# Substitutions in a nanobody against an L7Ae-like ribosomal protein

The surface this nanobody covered was a largely hydrophobic patch of β-strands, flanked by an N-terminal loop and a helix, on a 50S ribosomal protein L7Ae-like protein from a Clostridia bacterium. All structures and binding effects here were computed, and none was measured.

Target sequence: MLMHRLKDAEEKVVGYKQALKAIERGRAQLVFLADNAPENLRVSILEMCQNRGVAIVEVASMTDLGKACGIQVDASVAAILNPHHHNS

Starting nanobody: EVQLVESGGGLVQAGGSLRLFCAASGFTVSNYVMAWLRQAPGKRREWVALILQDGSTLYADSVKDRFTISRDNAKNTVSLQMNSLKPEDTAIYFCARLGPALNDLWGQGTQVTVSS

Structure prediction before any mutation:
Amino acid sequence: MLMHRLKDAEEKVVGYKQALKAIERGRAQLVFLADNAPENLRVSILEMCQNRGVAIVEVASMTDLGKACGIQVDASVAAILNPHHHNS
Amino acid sequence: EVQLVESGGGLVQAGGSLRLFCAASGFTVSNYVMAWLRQAPGKRREWVALILQDGSTLYADSVKDRFTISRDNAKNTVSLQMNSLKPEDTAIYFCARLGPALNDLWGQGTQVTVSS
Repeated sequence: MLMHRLKDAEEKVVGYKQALKAIERGRAQLVFLADNAPENLRVSILEMCQNRGVAIVEVASMTDLGKACGIQVDASVAAILNPHHHNS
Repeated sequence: EVQLVESGGGLVQAGGSLRLFCAASGFTVSNYVMAWLRQAPGKRREWVALILQDGSTLYADSVKDRFTISRDNAKNTVSLQMNSLKPEDTAIYFCARLGPALNDLWGQGTQVTVSS
């Protein structure tokens, strides 16, 4: 699992609502999306990422994504954020 | 024309090292999330390493501390240094430019074979 950075990342969000806001506002560098997340959530994230040109990595399950984020619960979506306070 | 060309694969003994290279043309690598993936016989293709636009890197747990992804913006290349190789690292390795959802660009792959 490509997840060491997610556990230790200073600038990430976990959760559908936070990830969607980050993508919409142009703050997401990369989005992780669980294959078994609810279809309506998946569709919304995929559409926003396509509209905003944000790359997506699909993860096999919400359990795998939760573990990758270092949390004890399932996660449907996570995003790594741009470091907008550095060099800007 | 947009293209990715991998090189550097080969046969190596366990414990050895290899360096893979990915030459990109038609786009600037630093504008995209770039990745290495691999596919072993009979298995699903898996992510190995990513390098983000800001230069941050992510690794699969199975290769952490042994593999290093890097980017040379002057040469427009991405590379993967693979140290302490194990037989389970045997796979075809692909360079990829990640796009939104379904628009990933892939190279043709380079074979890495690690013998015991």

Numbering runs sequentially along each chain, with no antibody scheme applied. At the start, the binder's V33 (CDR1), L52 and L58 (CDR2) and W47 (framework) together covered target L30, F32, A55, V57 and I80, while P100 (CDR3) rested on target Q50 and G53. Each mutant was built on the current lead, the best design up to that point, and compared with it. Substitutions always refer to the binder.

## Q53→N and D54→W

The predicted effect of Q53→N and D54→W, both in CDR2, was unfavorable for binding. Position 53 only grazed target Q29 before and after. Tryptophan at 54 kept a hydrogen bond to Q29 and contact with target P83, but lost the backbone hydrogen bond to Q29. The large ring apparently found no new partner, and the starting design remained the lead.

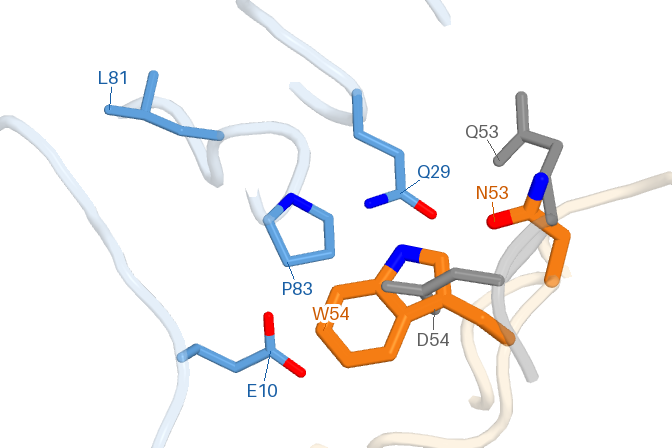
D54→W and Q53→N near target E10, Q29 and P83, with old side chains gray, new ones orange and target residues blue. Only one of the repeated predictions is pictured each time, with dashes for its possible hydrogen bonds; the text counts only contacts that most of the models share.

## L50→I and D104→T

With L50→I in CDR2 and D104→T in CDR3, the modelled complex seemed more tightly bound. Leucine had only brushed target L2, L30 and V57, whereas β-branched isoleucine settled against L30 and F32. Position 104 had no lasting contact in either form.

The binder also shifted, and its G99 gained a backbone-to-backbone hydrogen bond with target I56. In exchange, W47 left target L2, L52 left target I80, and D54 lost its backbone bond to target Q29. A better hydrophobic fit at 50 is a plausible cause, though neither substitution was tested alone. Both were carried forward.

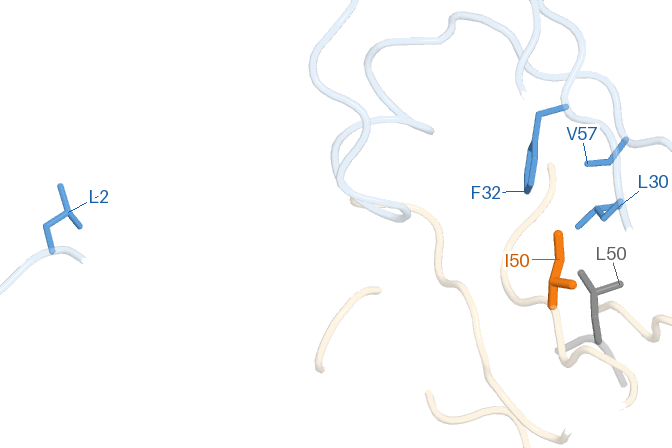
L50→I beside target L2, L30, F32 and V57.

## Y59→V and P100→K

In this binder, Y59→V and P100→K sharply reduced predicted binding. In CDR2, position 59 went from no stable contact to a light touch on target M3 and H4. In CDR3, proline had nestled against target C49, Q50, G53 and V54, and lysine kept only Q50 and G53. The binder moved, and the bond between its G99 and target I56 disappeared. A long, charged side chain may have suited this site poorly, and the lead was unchanged.

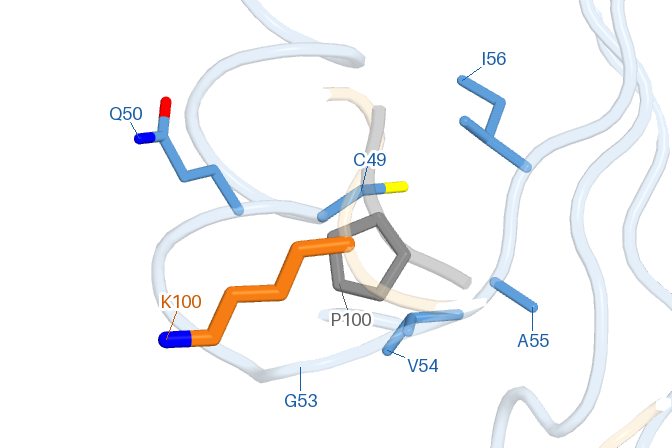
P100→K with target C49, Q50, G53, V54 and I56.

## I50→T, L58→V, L98→F and G99→T

Together, I50→T, L58→V, L98→F and G99→T were computed to be strongly unfavorable, with no reliable placement on the target. In the lead, I50 and L58 both lay against target F32, so making one polar and the other shorter probably weakened that hydrophobic cover. The other substitutions added bulk in CDR3, beside the bond to target I56. No single culprit could be identified, and all were dropped.

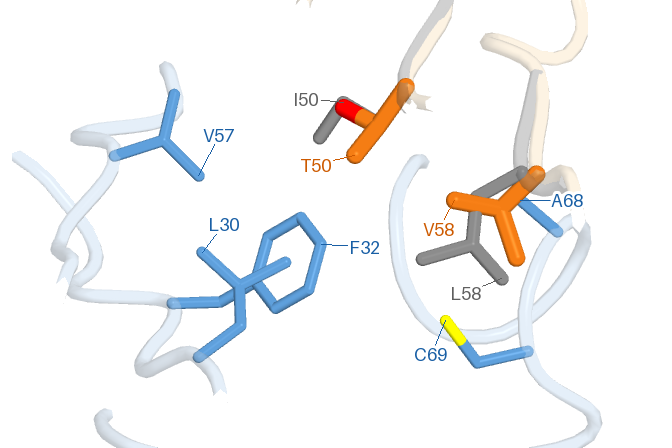
L58→V and I50→T overlaid on the earlier design's pose, near target L30, F32 and V57.

## D54→Y and G99→A

With D54→Y and G99→A, the predicted complex seemed more loosely bound. Tyrosine removed a negative charge that had been close to target E10 and leaned on target P83, which looked helpful. However, the binder shifted, and alanine at 99 merely brushed target A55, without the bond to I56. Losing that bond may have outweighed any relief of repulsion, so the lead stayed.

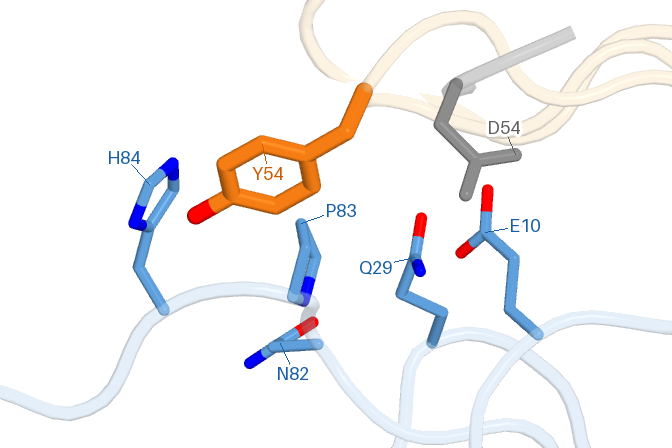
D54→Y near target E10, Q29 and P83.

## L98→R

On its own, L98→R in CDR3 greatly reduced predicted binding and left no dependable binding orientation. Leucine had made only light contact with target L30, A55 and V57, but those neighbors are all nonpolar. Burying a long, charged side chain among them was probably costly. Leucine was retained.

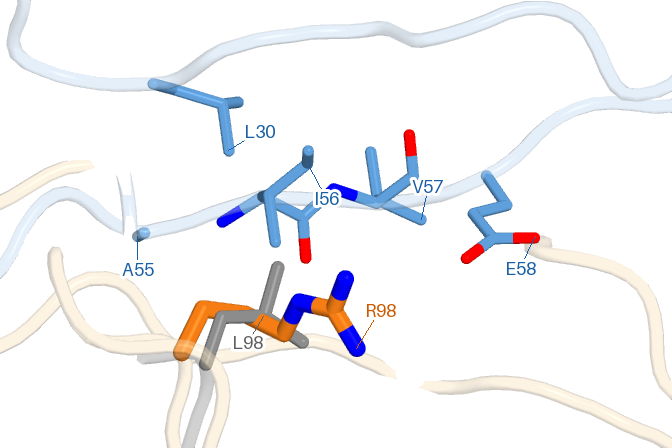
L98→R superimposed on the earlier design's pose, with target L30, A55, I56 and V57.

## S56→G

The computed effect of S56→G in CDR2 was roughly neutral. Serine had hydrogen-bonded to target E10, and glycine made no persistent contact. That bond evidently contributed little, as is common when water can replace a polar partner. The lead kept its serine.

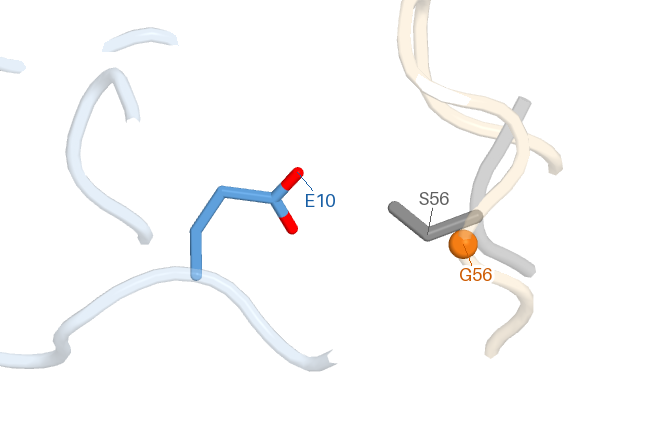
S56→G next to target E10.

## L52→F, L58→I, G99→P and P100→V

With L52→F, L58→I, G99→P and P100→V, the complex seemed far more loosely bound in the prediction, and its arrangement was uncertain. The replaced leucines had covered target Q29, L30 and F32, and P100 had sat against target C49 and Q50. Proline has no backbone NH and restricts the chain, so at 99 it could have disrupted the pairing with target I56. The effects could not be separated, and nothing was kept.

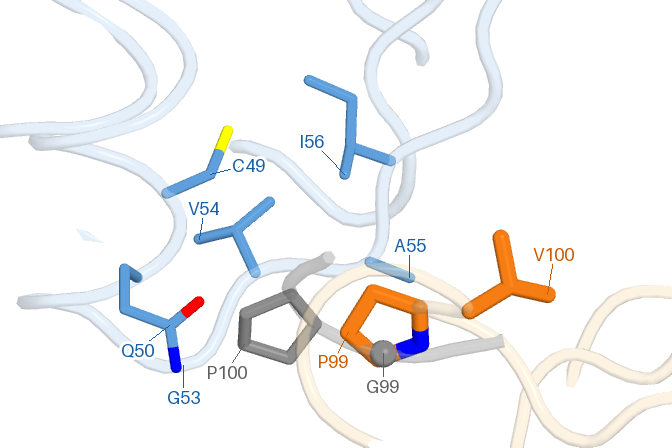
P100→V and G99→P laid onto the earlier design's pose, near target C49, Q50, V54 and I56.

## L52→Y and D54→Y

In CDR2, L52→Y and D54→Y cut predicted binding severely, and no trustworthy complex emerged. L52 had rested on target Q29 and L30, with D54 near target E10. Tyrosine at 54 had been accommodated in an earlier mutant, which cast some suspicion on crowding at 52 or between the two rings. The lead stood.

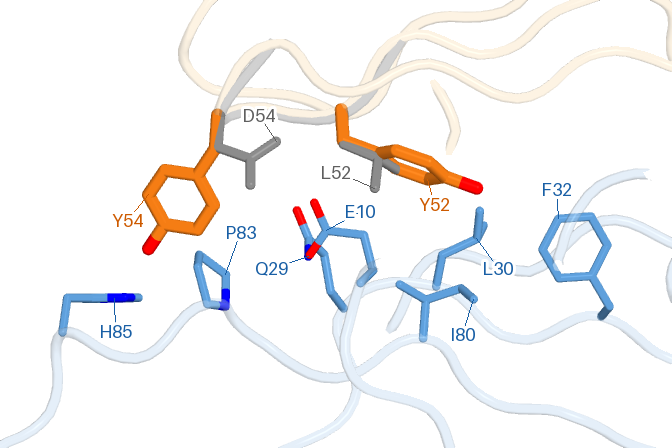
L52→Y and D54→Y placed on the earlier design's pose, near target E10, Q29, L30 and P83.

## L52→H, Q53→L, L98→F and N103→A

The combination of L52→H, Q53→L, L98→F and N103→A was predicted to be highly unfavorable, and its position on the target was unresolved. It put rings at 52 and 98, both near target L30, and a nonpolar residue at 53 beside target Q29. It also removed the amide with which N103 in CDR3 could hydrogen-bond to target Q50. Any of these might have mattered, and none went forward.

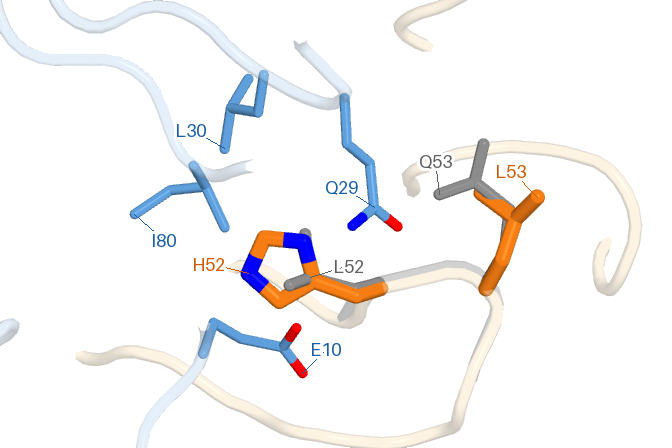
L52→H and Q53→L overlaid on the earlier design's pose, with target Q29, L30 and I80.

## I50→V, D54→E, G99→W and P100→Y

With I50→V, D54→E, G99→W and P100→Y, the modelled complex seemed much more loosely bound. Valine kept target L30 but no longer reached F32, and tyrosine at 100 lost target V54.

Other changes looked useful. E54 touched target P83, both it and Q53 hydrogen-bonded to target Q29, and L98 pressed on target V57. W99 met target G53 and kept the bond to I56, so that bond neither required glycine nor guaranteed a good result. The contacts did not fully explain so large a drop, and the lead was retained.

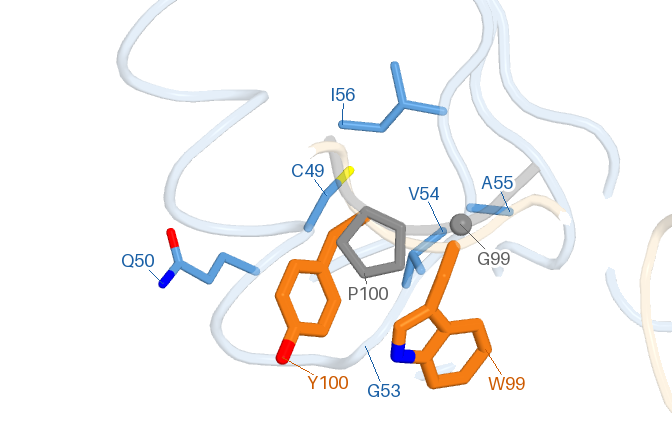
P100→Y and G99→W beside target C49, Q50, G53 and I56.

## A101→L

In this binder, A101→L left predicted binding essentially unaltered. Alanine in CDR3 had skimmed target L46, Q50 and I56, while leucine made firmer contact with the helix residue L46. The position seemed to have room for a larger hydrophobic group without rewarding it, and alanine stayed.

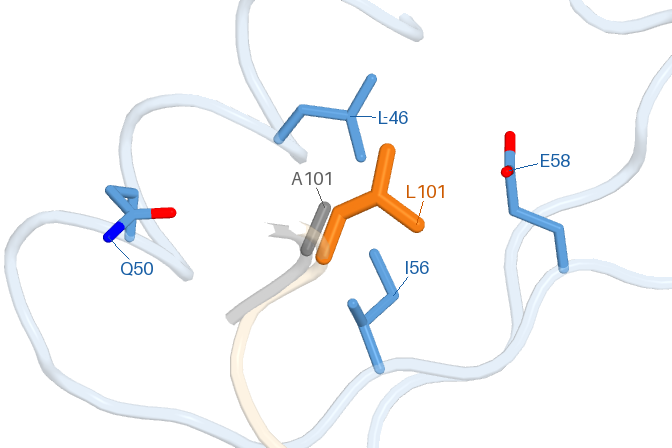
A101→L near target L46, Q50 and I56.

## T57→L

The predicted effect of T57→L in CDR2 was favorable. Threonine had made no consistent contact, and leucine itself only brushed target H4. The larger changes were nearby: binder Y59 formed a backbone-to-backbone hydrogen bond with H4, and framework K64 came against target R5 despite their like charges. Leucine may have helped CDR2 line up with the target's N-terminal loop. This mutant became the current lead.

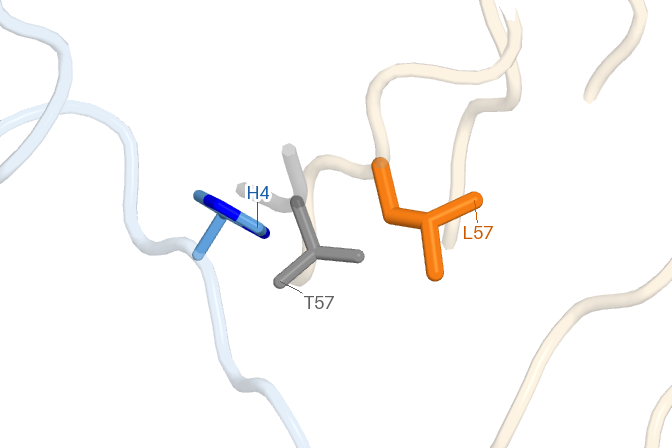
T57→L next to target H4.

## L98→I

With L98→I, the computed complex seemed more loosely bound. Isoleucine pressed more firmly on target A55, I56 and V57 than leucine had, but the light touch on L30 vanished, as did the bond between binder Y59 and target H4. Branching near the backbone may have nudged the binder enough to disturb that separate contact. Leucine was kept.

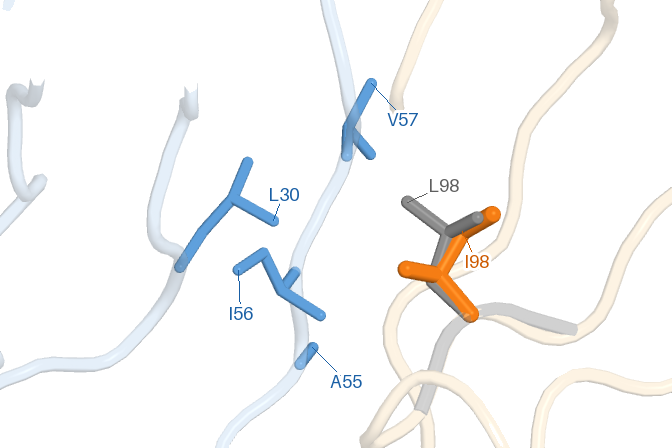
L98→I among target L30, A55, I56 and V57.

## I50→D, L58→Y, L98→Y and P100→V

Combined, I50→D, L58→Y, L98→Y and P100→V reduced predicted binding drastically, leaving no credible docking arrangement. Aspartate put a charge where isoleucine had covered target L30 and F32. Tyrosines replaced the leucines facing target F32 and I80 (position 58) and V57 (position 98), and valine replaced the proline beside target Q50. Charge and crowding on the hydrophobic strands were plausible causes, though neither was isolated. The lead did not change.

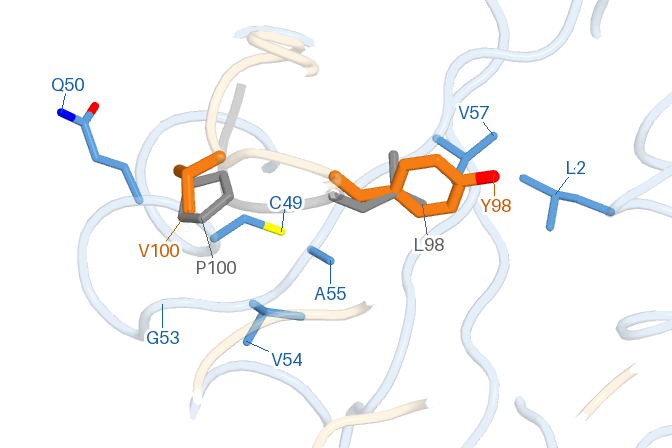
P100→V and L98→Y with target C49, Q50, A55 and V57.

## V33→I, S56→M, Y59→K and P100→G

The modelled effect of V33→I, S56→M, Y59→K and P100→G was favorable for binding. S56 no longer had a stable partner in the lead, whereas methionine reached target H4 and A9. K59 kept the backbone bond to H4 and lay along target M3, H4 and R5, presumably using its hydrocarbon stem. Binder L57 gained target M1 and M3, L58 gained H4, and K64 moved away from the like charge of R5.

Contacts elsewhere loosened. I33 only grazed target Q29, L30 and A55, and G100 touched proline's former site lightly. L52 lost target L30, and L58 lost F32. A broader hold on the N-terminal loop probably outweighed these losses, although no single substitution could be credited. All were carried forward.

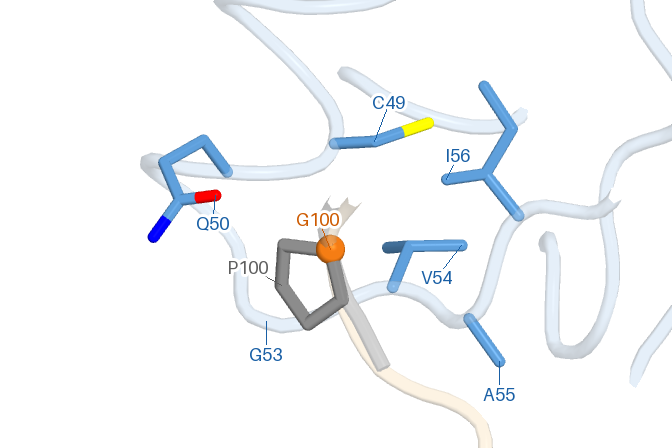
P100→G near target C49, Q50, V54, A55 and I56.

## The resulting design

That mutant was the best overall, predicted to bind far better than the start and with a confidently modelled interface. It carried V33→I, L50→I, S56→M, T57→L, Y59→K, P100→G and D104→T.

Final nanobody: EVQLVESGGGLVQAGGSLRLFCAASGFTVSNYIMAWLRQAPGKRREWVAIILQDGMLLKADSVKDRFTISRDNAKNTVSLQMNSLKPEDTAIYFCARLGGALNTLWGQGTQVTVSS

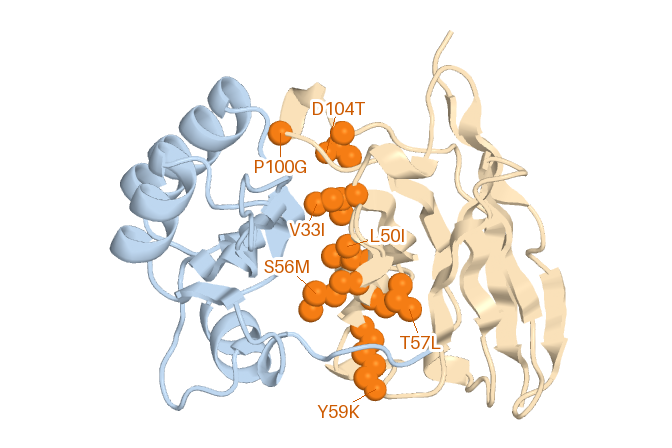
The whole final complex, with the target pale blue, the binder pale orange and side chains that differ from the start as orange spheres.

## What the predictions favor on this target

On the strands, the predictions favored hydrophobic cover, with binder I50 on target L30 and F32, W47 on F32 and V57, and L98 on V57. Leucine at 98 beat both isoleucine and arginine in single substitutions.

Backbone hydrogen bonds held both flanks, with binder G99 paired to target I56, and L57 and K59 to target H4. Around the N-terminal loop, the favored side chains offered long nonpolar surfaces (M56, L57, L58 and K59), helped by framework T68 and I69 against target M3. Polar partners suited the edges, where binder L102's backbone and N103 bonded to target Q50, and framework R44 formed a salt bridge with target D35.

The predictions argued most clearly against a positive charge at 98. Smaller or polar residues at 50, rings at 52 or 98, replacements for L58 or G99, and anything larger than proline at 100 also looked worth avoiding, though these appeared only in combination with other substitutions.